Researcher: A lysine caught between an antibody tryptophan and aspartate marks this charged, helical site on human cytochrome c oxidase assembly factor 8 (COA8).

The target is: APERGAERRDTAPSGVSRFCPPRKSCHDWIGPPDKYSNLRPVHFYIPENESPLEQKLRKLRQETQEWNQQFWANQNLTFSKEKEEFIHSRLKTKGLGLRTESGQKATLNAEEMADFYKEFLSKNFQKHMYYNRDWYKRNFAITFFMGKVALERIWNKLKQKQKKRSN

The starting antibody Fv is: VH: EVQLVESGGGLVQPGRSLRLSCAASGFTFSSYAMNWVRQAPGKGLEWVSYISGSGGSTSYADSVQGRFTISRDNGKNSLYLQMNSLRAEDTALYFCARHTELGDWYFDYWGQGTMVTVSS VL: QSELTQPRSVSGSPGQSVTISCTGTSSNIGAGYDVHWYQQHPGKAPKLLISDNSNRPSGVPDRFSGSKSGNTASLTISGLQAEDEADYYCQSYDSSLDAYVFGTGTDVTVL

Backbone model:
Amino acid sequence: APERGAERRDTAPSGVSRFCPPRKSCHDWIGPPDKYSNLRPVHFYIPENESPLEQKLRKLRQETQEWNQQFWANQNLTFSKEKEEFIHSRLKTKGLGLRTESGQKATLNAEEMADFYKEFLSKNFQKHMYYNRDWYKRNFAITFFMGKVALERIWNKLKQKQKKRSN
Amino acid sequence: EVQLVESGGGLVQPGRSLRLSCAASGFTFSSYAMNWVRQAPGKGLEWVSYISGSGGSTSYADSVQGRFTISRDNGKNSLYLQMNSLRAEDTALYFCARHTELGDWYFDYWGQGTMVTVSS
Amino acid sequence: QSELTQPRSVSGSPGQSVTISCTGTSSNIGAGYDVHWYQQHPGKAPKLLISDNSNRPSGVPDRFSGSKSGNTASLTISGLQAEDEADYYCQSYDSSLDAYVFGTGTDVTVL
Repeated sequence: APERGAERRDTAPSGVSRFCPPRKSCHDWIGPPDKYSNLRPVHFYIPENESPLEQKLRKLRQETQEWNQQFWANQNLTFSKEKEEFIHSRLKTKGLGLRTESGQKATLNAEEMADFYKEFLSKNFQKHMYYNRDWYKRNFAITFFMGKVALERIWNKLKQKQKKRSN
Repeated sequence: EVQLVESGGGLVQPGRSLRLSCAASGFTFSSYAMNWVRQAPGKGLEWVSYISGSGGSTSYADSVQGRFTISRDNGKNSLYLQMNSLRAEDTALYFCARHTELGDWYFDYWGQGTMVTVSS
Repeated sequence: QSELTQPRSVSGSPGQSVTISCTGTSSNIGAGYDVHWYQQHPGKAPKLLISDNSNRPSGVPDRFSGSKSGNTASLTISGLQAEDEADYYCQSYDSSLDAYVFGTGTDVTVL
């Protein structure tokens, strides 16, 4: 799986079959890899007094995670389906069955499979270009809102100091 | 040119179901969250439902929660609203509305609407 | 159900300025959520007029302006024209309802 969906360094322990984040966590959590997308989900902390700007940032990060997971789940499914279709088509052309005499799935050699990988990459080139454009657009927006949240927090701290002095 | 065309409205009896569709063109549909907004005859605008660009997140107004289901098919550039257990107060012109770009919470393009009339 | 409060109607003569108020609560405008405005002519779909309190999208005349202070947002139409006769709605987000909320709507009449 591409690393673009893994935006946090914190990870859940390896081998966890079911992720269950702590109920009172004060931090975002990174769960185990999703079965279909092979990306690690982030479970976002919601502060008690979340501002509208903080909420916008959190929802943007959540929606970006959903978008990224959907893209790679679909790509992984498409890759697996088209790979099997390619193998089936080439075996049929050779007059061979889908299974060996031992009952295992028949395969193609590495040279034959190289044709599939080349075809798949070429066929999906434009889709990945649009994905990359949208990925950068989303990450610019996230970074912009992170900056705005940081400024809001500084301003609020200054207002609290000003209020204490006037009392 | 952004276009949103709603269809599927009509006259239905209370308790029945209806499915609205919205065909989208002129933009990358999967990159935008979408909404349904309704307007009863002679009344104001009421938000009905939201769906994220991927379809992974949805939300509903309290008045329709549990009865309506928003969905989308990004392969067909289509938005849907399944309306079950319809009531007279659901009578309205239903608009398909595009949620603006990332991080903003307003509706920049609207369809012309499809009329739903719930009457005995 | 919480709605943003707008006057039922306002009127003005051509060339005058009119202002439409949009009053919310501490869970929407008062919490700091932005306000957006839509124009709706009879029998037509709403059209975005003002976003993010004061931003005019491309194609919207500069006689339309918006502002927000406290629990209240305002839409001002300077130099009122006949084509400005329409219904106007404000819109925001309400954190307690987890919902988009619209104003009650204002019918602008050009005398």

Modeller: That is Lys56, which meets H:Trp105 and L:Asp34. H: and L: mark the heavy and light chains, each numbered sequentially, and target residues have no prefix. All structures and binding outcomes here are computed, not measured.

Researcher: What happens with glutamine in place of H:Thr28, phenylalanine in place of H:Ser54, tryptophan in place of H:Glu101, phenylalanine in place of L:Gly32 and threonine in place of L:Tyr93?

Modeller: The variant is predicted to bind far worse. Originally H:Ser54 rests against Gln70 and H:Glu101 forms a salt bridge with Lys137. Added bulk or lost charge may matter, but the new pose is too uncertain to tell.

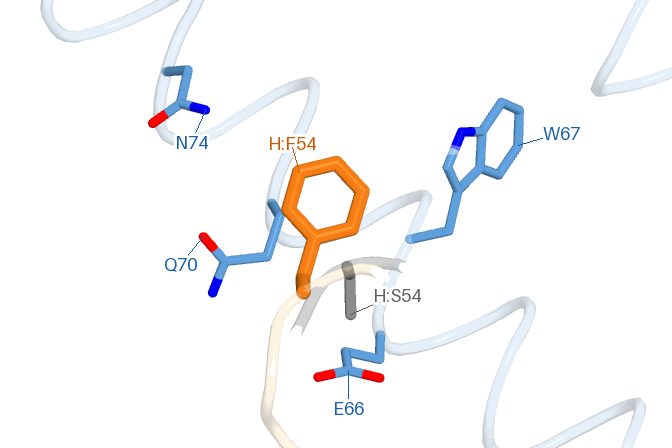
Phenylalanine in place of H:Ser54, with the old side chain gray, the new one orange and target residues including Glu66 and Gln70 blue. These views use one predicted model apiece and draw its polar contacts as dashes; the text follows the consensus of the predictions, so the two can differ.

Researcher: And aspartate in place of H:Ser31, lysine in place of both H:Tyr50 and H:Ser57, serine in place of L:Ala31 and leucine in place of L:Tyr33?

Modeller: Predicted affinity is far lower, with no reliable placement. The swaps replace hydrogen-bond partners of Asp134, Glu63, Glu66 and Gln55 at once, perhaps dismantling too much of the polar network.

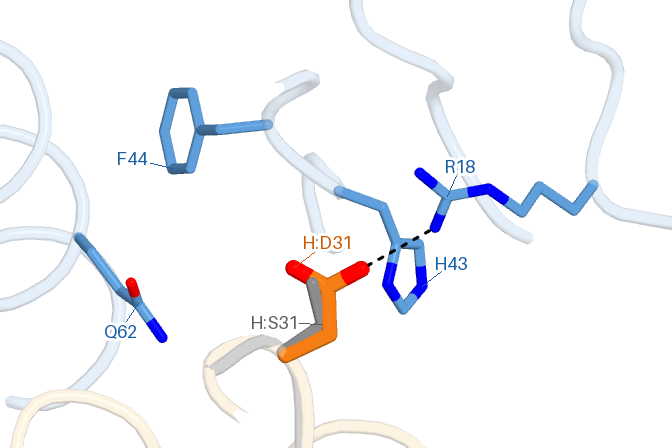
Aspartate in place of H:Ser31, with the old binder overlaid on the new pose and Arg18, His43 and Phe44 shown.

Researcher: What about serine in place of H:Ala33, H:Asp104 and H:Tyr106, aspartate in place of H:His99 and tyrosine in place of H:Leu102?

Modeller: The modelled interface improves slightly, making this the running best. In CDR-H3, H:Tyr102 keeps leucine's packing against Leu60, Lys137, Arg138 and Ala141, while H:Ser104 now grazes Lys56. CDR-H2 trades hydrogen bonds to Glu66 for new ones to Glu63, although H:Tyr50 loses its own. No single swap can take the credit.

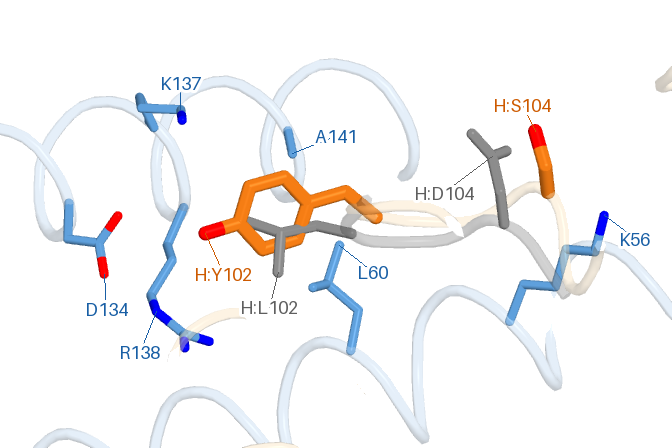
Tyrosine in place of H:Leu102 and serine in place of H:Asp104, with Lys56, Leu60, Lys137 and Arg138.

Researcher: How about tyrosine in place of H:Gly53, threonine in place of H:Gly103 and asparagine in place of H:Trp105?

Modeller: That is predicted to be severely damaging, and no dependable pose emerges. The glycine backbones previously bond to Glu63 and Lys56, while the tryptophan lies across Gln55, Lys56 and Lys59. Asparagine probably cannot cover those long side chains as a broad ring does.

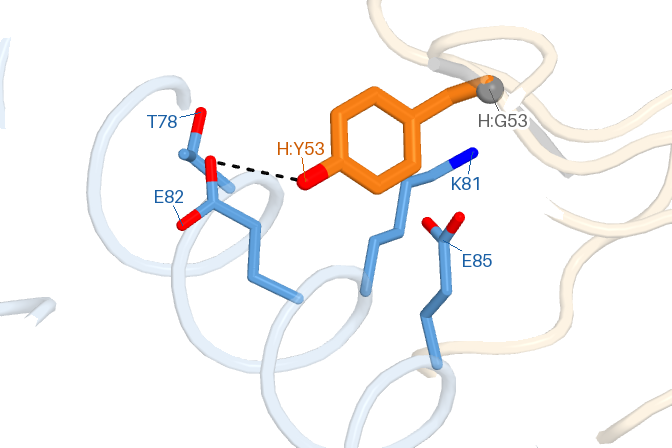
Tyrosine in place of H:Gly53, with the old binder overlaid on the new pose and Thr78, Lys81 and Glu82 shown.

Researcher: And glycine in place of H:Ser33, tryptophan in place of H:Tyr50, serine in place of H:Gly53 and lysine in place of H:Arg98?

Modeller: The modelled interaction gets stronger, and all four carry forward. In CDR-H2, H:Trp50 lies against Glu63, where tyrosine has no steady contact, and H:Ser53 exchanges glycine's bond to Glu63 for one to Arg138. The pose shifts, restoring bonds to Glu66 and linking H:Tyr102 to Arg138. The wider ring and added hydroxyl plausibly contribute.

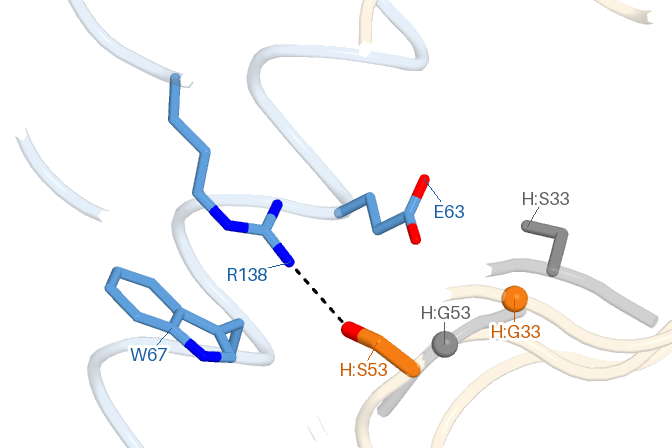
Serine in place of H:Gly53 and glycine in place of H:Ser33, with Glu63, Trp67 and Arg138.

Researcher: What about tyrosine in place of both H:Trp50 and H:Glu101?

Modeller: Predicted affinity is lower. H:Tyr50 hydrogen-bonds to Glu63, but neutral H:Tyr101 only brushes Lys137, giving up the salt bridge. Neighbouring H:Tyr102 also loses its Leu60 packing and Arg138 bond, so the cost may go beyond charge.

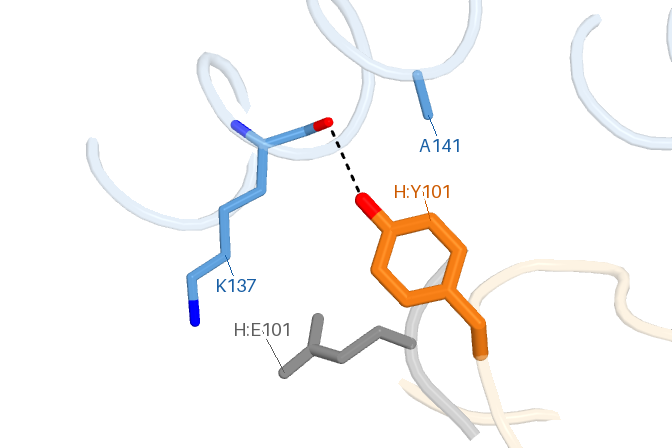
Tyrosine in place of H:Glu101, with Lys137 and Ala141.

Researcher: And tyrosine in place of H:Ser104 alone?

Modeller: The modelled interface deteriorates sharply, leaving the pose uncertain. The serine only skims Lys56, but it sits between H:Gly103 and H:Trp105, which both engage that lysine. A bulky ring may distort this part of CDR-H3.

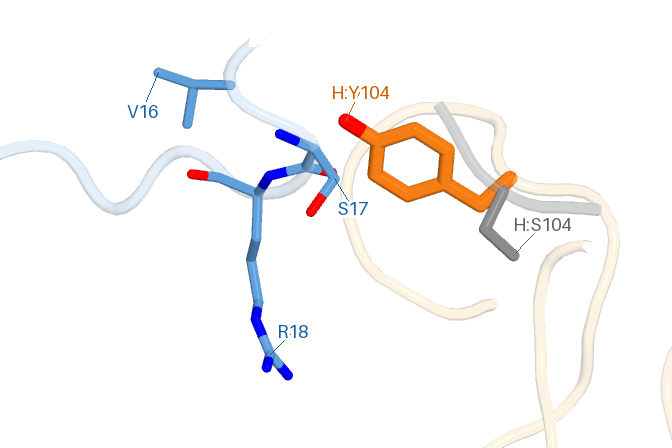
Tyrosine in place of H:Ser104, with the old binder overlaid on the new pose and Val16, Ser17 and Arg18 shown.

Researcher: What of tyrosine in place of H:Trp50, serine in place of H:Thr100 and aspartate in place of H:Ser104?

Modeller: This is predicted to bind slightly worse. Tyrosine keeps the Glu63 packing and adds a hydrogen bond, while neither new CDR-H3 residue steadily touches the target. The contacts don't clearly explain the dip.

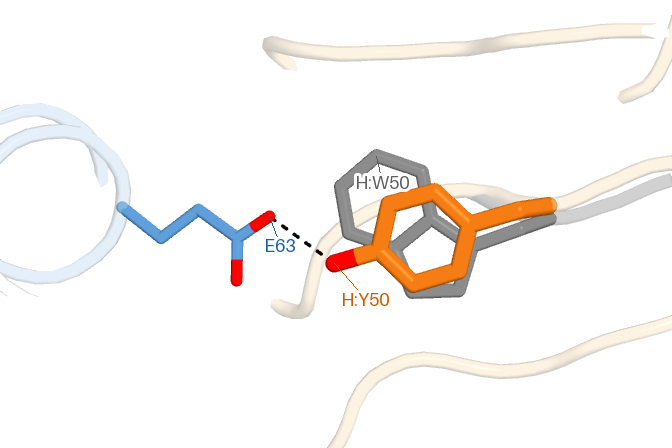
Tyrosine in place of H:Trp50, with Glu63.

Researcher: And tyrosine in place of H:Trp50 with tryptophan in place of H:Tyr102?

Modeller: The modelled interaction gets slightly weaker. H:Tyr50 swaps packing on Glu63 for a hydrogen bond. H:Trp102 gives up Leu60, Lys137 and Arg138 and merely grazes Ala141 and Phe145, suggesting that the double ring fits less well there.

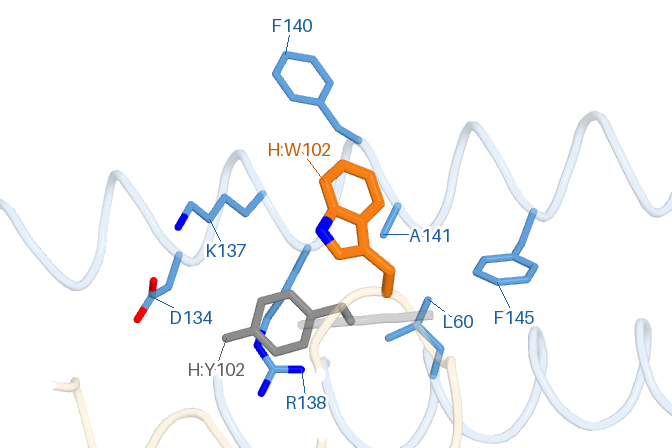
Tryptophan in place of H:Tyr102, with Lys137, Arg138, Ala141 and Phe145.

Researcher: What if tyrosine in place of H:Trp50 comes with threonine in place of H:Ser53?

Modeller: The pair is predicted to be damaging. H:Tyr50 again bonds to Glu63, but threonine loses serine's hydrogen bond to Arg138, and bonds from H:Thr28, H:Ser57 and H:Tyr102 go too. Its extra methyl may be awkward beside Glu63 and Trp67.

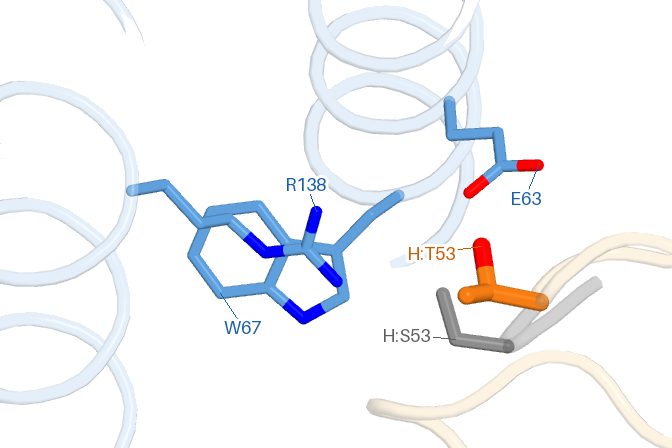
Threonine in place of H:Ser53, with Glu63, Trp67 and Arg138.

Researcher: How about glutamate in place of both H:Ser59 and L:Asp98, with phenylalanine in place of H:Thr100?

Modeller: Predicted affinity is higher, so this becomes the running best. L:Glu98 loses aspartate's salt bridge to Lys59, which H:Glu59 only brushes, and H:Phe100 makes no steady contact. As the pose shifts, H:Ser31 bonds to Arg133, and the H:Gly56 and H:Ser57 backbones bond to Glu66. Those gains may outweigh the losses, which include the H:Glu101 salt bridge and H:Tyr102's Leu60 packing and Arg138 bond.

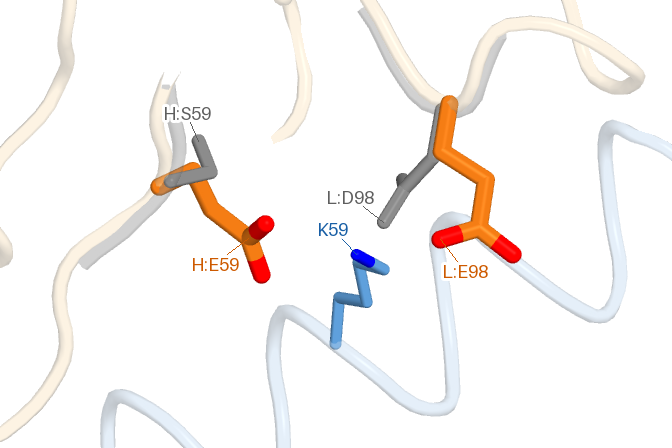
Glutamate in place of both L:Asp98 and H:Ser59, with Lys59.

Researcher: And tyrosine in place of H:Phe100, phenylalanine in place of H:Tyr102 and aspartate in place of L:Asn55?

Modeller: Predicted binding is about the same, and the running best stands. H:Phe102 still lies against Lys137 and Arg138 and adds Asp134. The other two positions make no lasting target contact before or after.

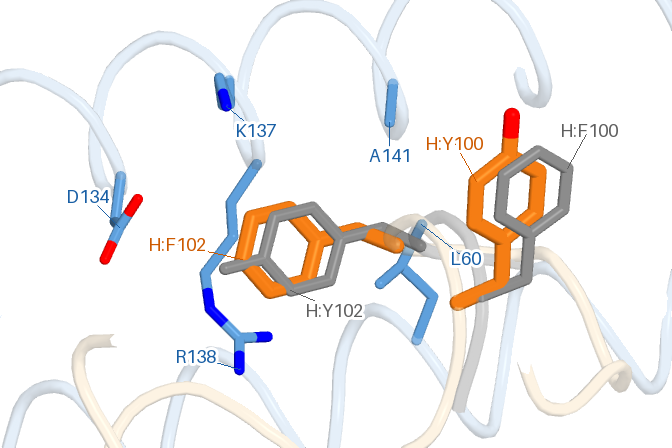
Phenylalanine in place of H:Tyr102 and tyrosine in place of H:Phe100, with Asp134, Lys137 and Arg138.

Researcher: What about aspartate in place of H:Thr28 and arginine in place of both H:Trp50 and H:Ser54?

Modeller: The modelled interaction gets far weaker. H:Arg50 gains a salt bridge to Glu63, as does H:Glu59 to Lys59. However, H:Asp28 replaces a hydrogen bond to Arg133 with a negative charge near Asp134. H:Arg54 lies against Glu66, Trp67 and Gln70 without serine's bond to Glu66, and H:Ser57 loses its bonds there too. Repulsion and lost hydrogen bonds probably outweigh the new charge pairs.

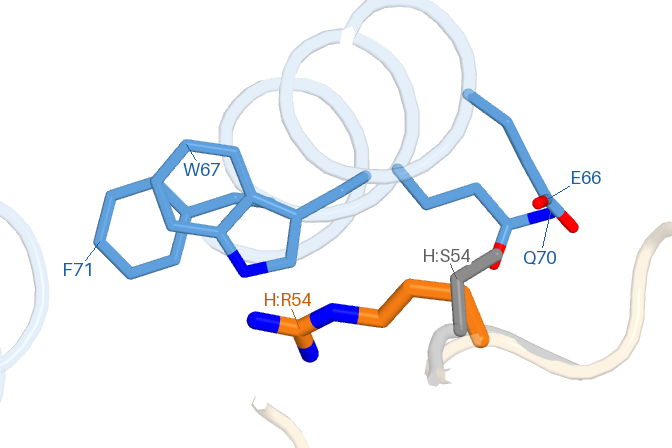
Arginine in place of H:Ser54, with Glu66, Trp67 and Gln70.

Researcher: And phenylalanine in place of H:Tyr102 by itself?

Modeller: It is predicted to be tolerated, with essentially no change, and is not carried forward. Packing against Lys137 and Arg138 persists, suggesting that the hydroxyl is dispensable. Elsewhere, bonds to Gln70 replace some to Arg133 and Glu66.

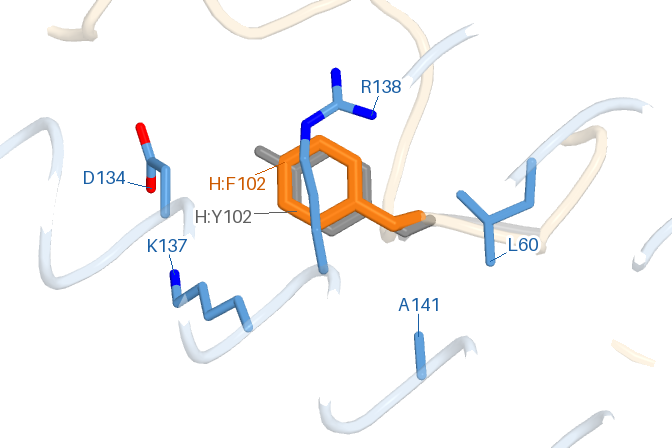
Phenylalanine in place of H:Tyr102, with Leu60, Lys137 and Arg138.

Researcher: Which design is best overall?

Modeller: The one carrying H:Gly33, H:Trp50, H:Ser53, H:Glu59, H:Lys98, H:Asp99, H:Phe100, H:Tyr102, H:Ser104, H:Ser106 and L:Glu98. It is predicted to bind far better than the start, with moderate confidence in its interface.

Its sequence is: VH: EVQLVESGGGLVQPGRSLRLSCAASGFTFSSYGMNWVRQAPGKGLEWVSWISSSGGSTEYADSVQGRFTISRDNGKNSLYLQMNSLRAEDTALYFCAKDFEYGSWSFDYWGQGTMVTVSS VL: QSELTQPRSVSGSPGQSVTISCTGTSSNIGAGYDVHWYQQHPGKAPKLLISDNSNRPSGVPDRFSGSKSGNTASLTISGLQAEDEADYYCQSYDSSLEAYVFGTGTDVTVL

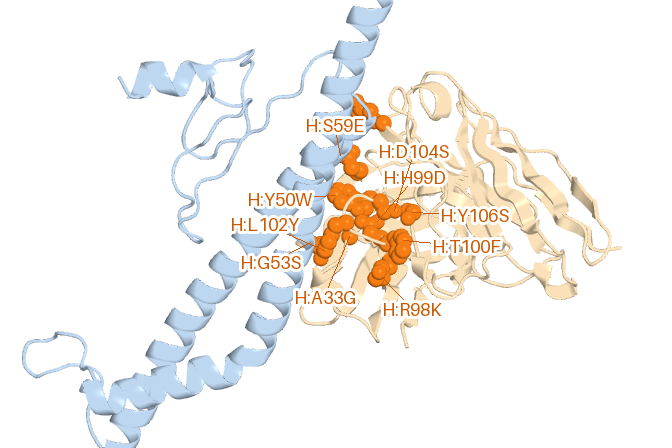
The final complex, with the target pale blue, the binder pale orange and side chains that differ from the start as orange spheres.

Researcher: So what does this target want from a binder?

Modeller: The predictions favor small hydrogen-bonding residues in CDR-H1 and CDR-H2: H:Thr28 and H:Ser31 by Arg133 and Asp134, H:Ser53 at Arg138, and H:Ser52, H:Ser54, H:Gly56 and H:Ser57 around Glu66. They favor rings against long charged side chains: H:Trp50 on Glu63, H:Tyr102 or phenylalanine on Lys137 and Arg138, and H:Trp105 across Lys56 and Lys59. L:Tyr33 covers Pro52 and Gln55, while L:Asp34, L:Asp52 and the H:Gly103 backbone hold Lys56.

They disfavor a bulky ring in place of H:Ser104. Less certainly, because those swaps come in groups, they also disfavor enlarging H:Ser53 or H:Ser54, placing an acid near Asp134, and trading the hydrogen-bond network for extra salt bridges.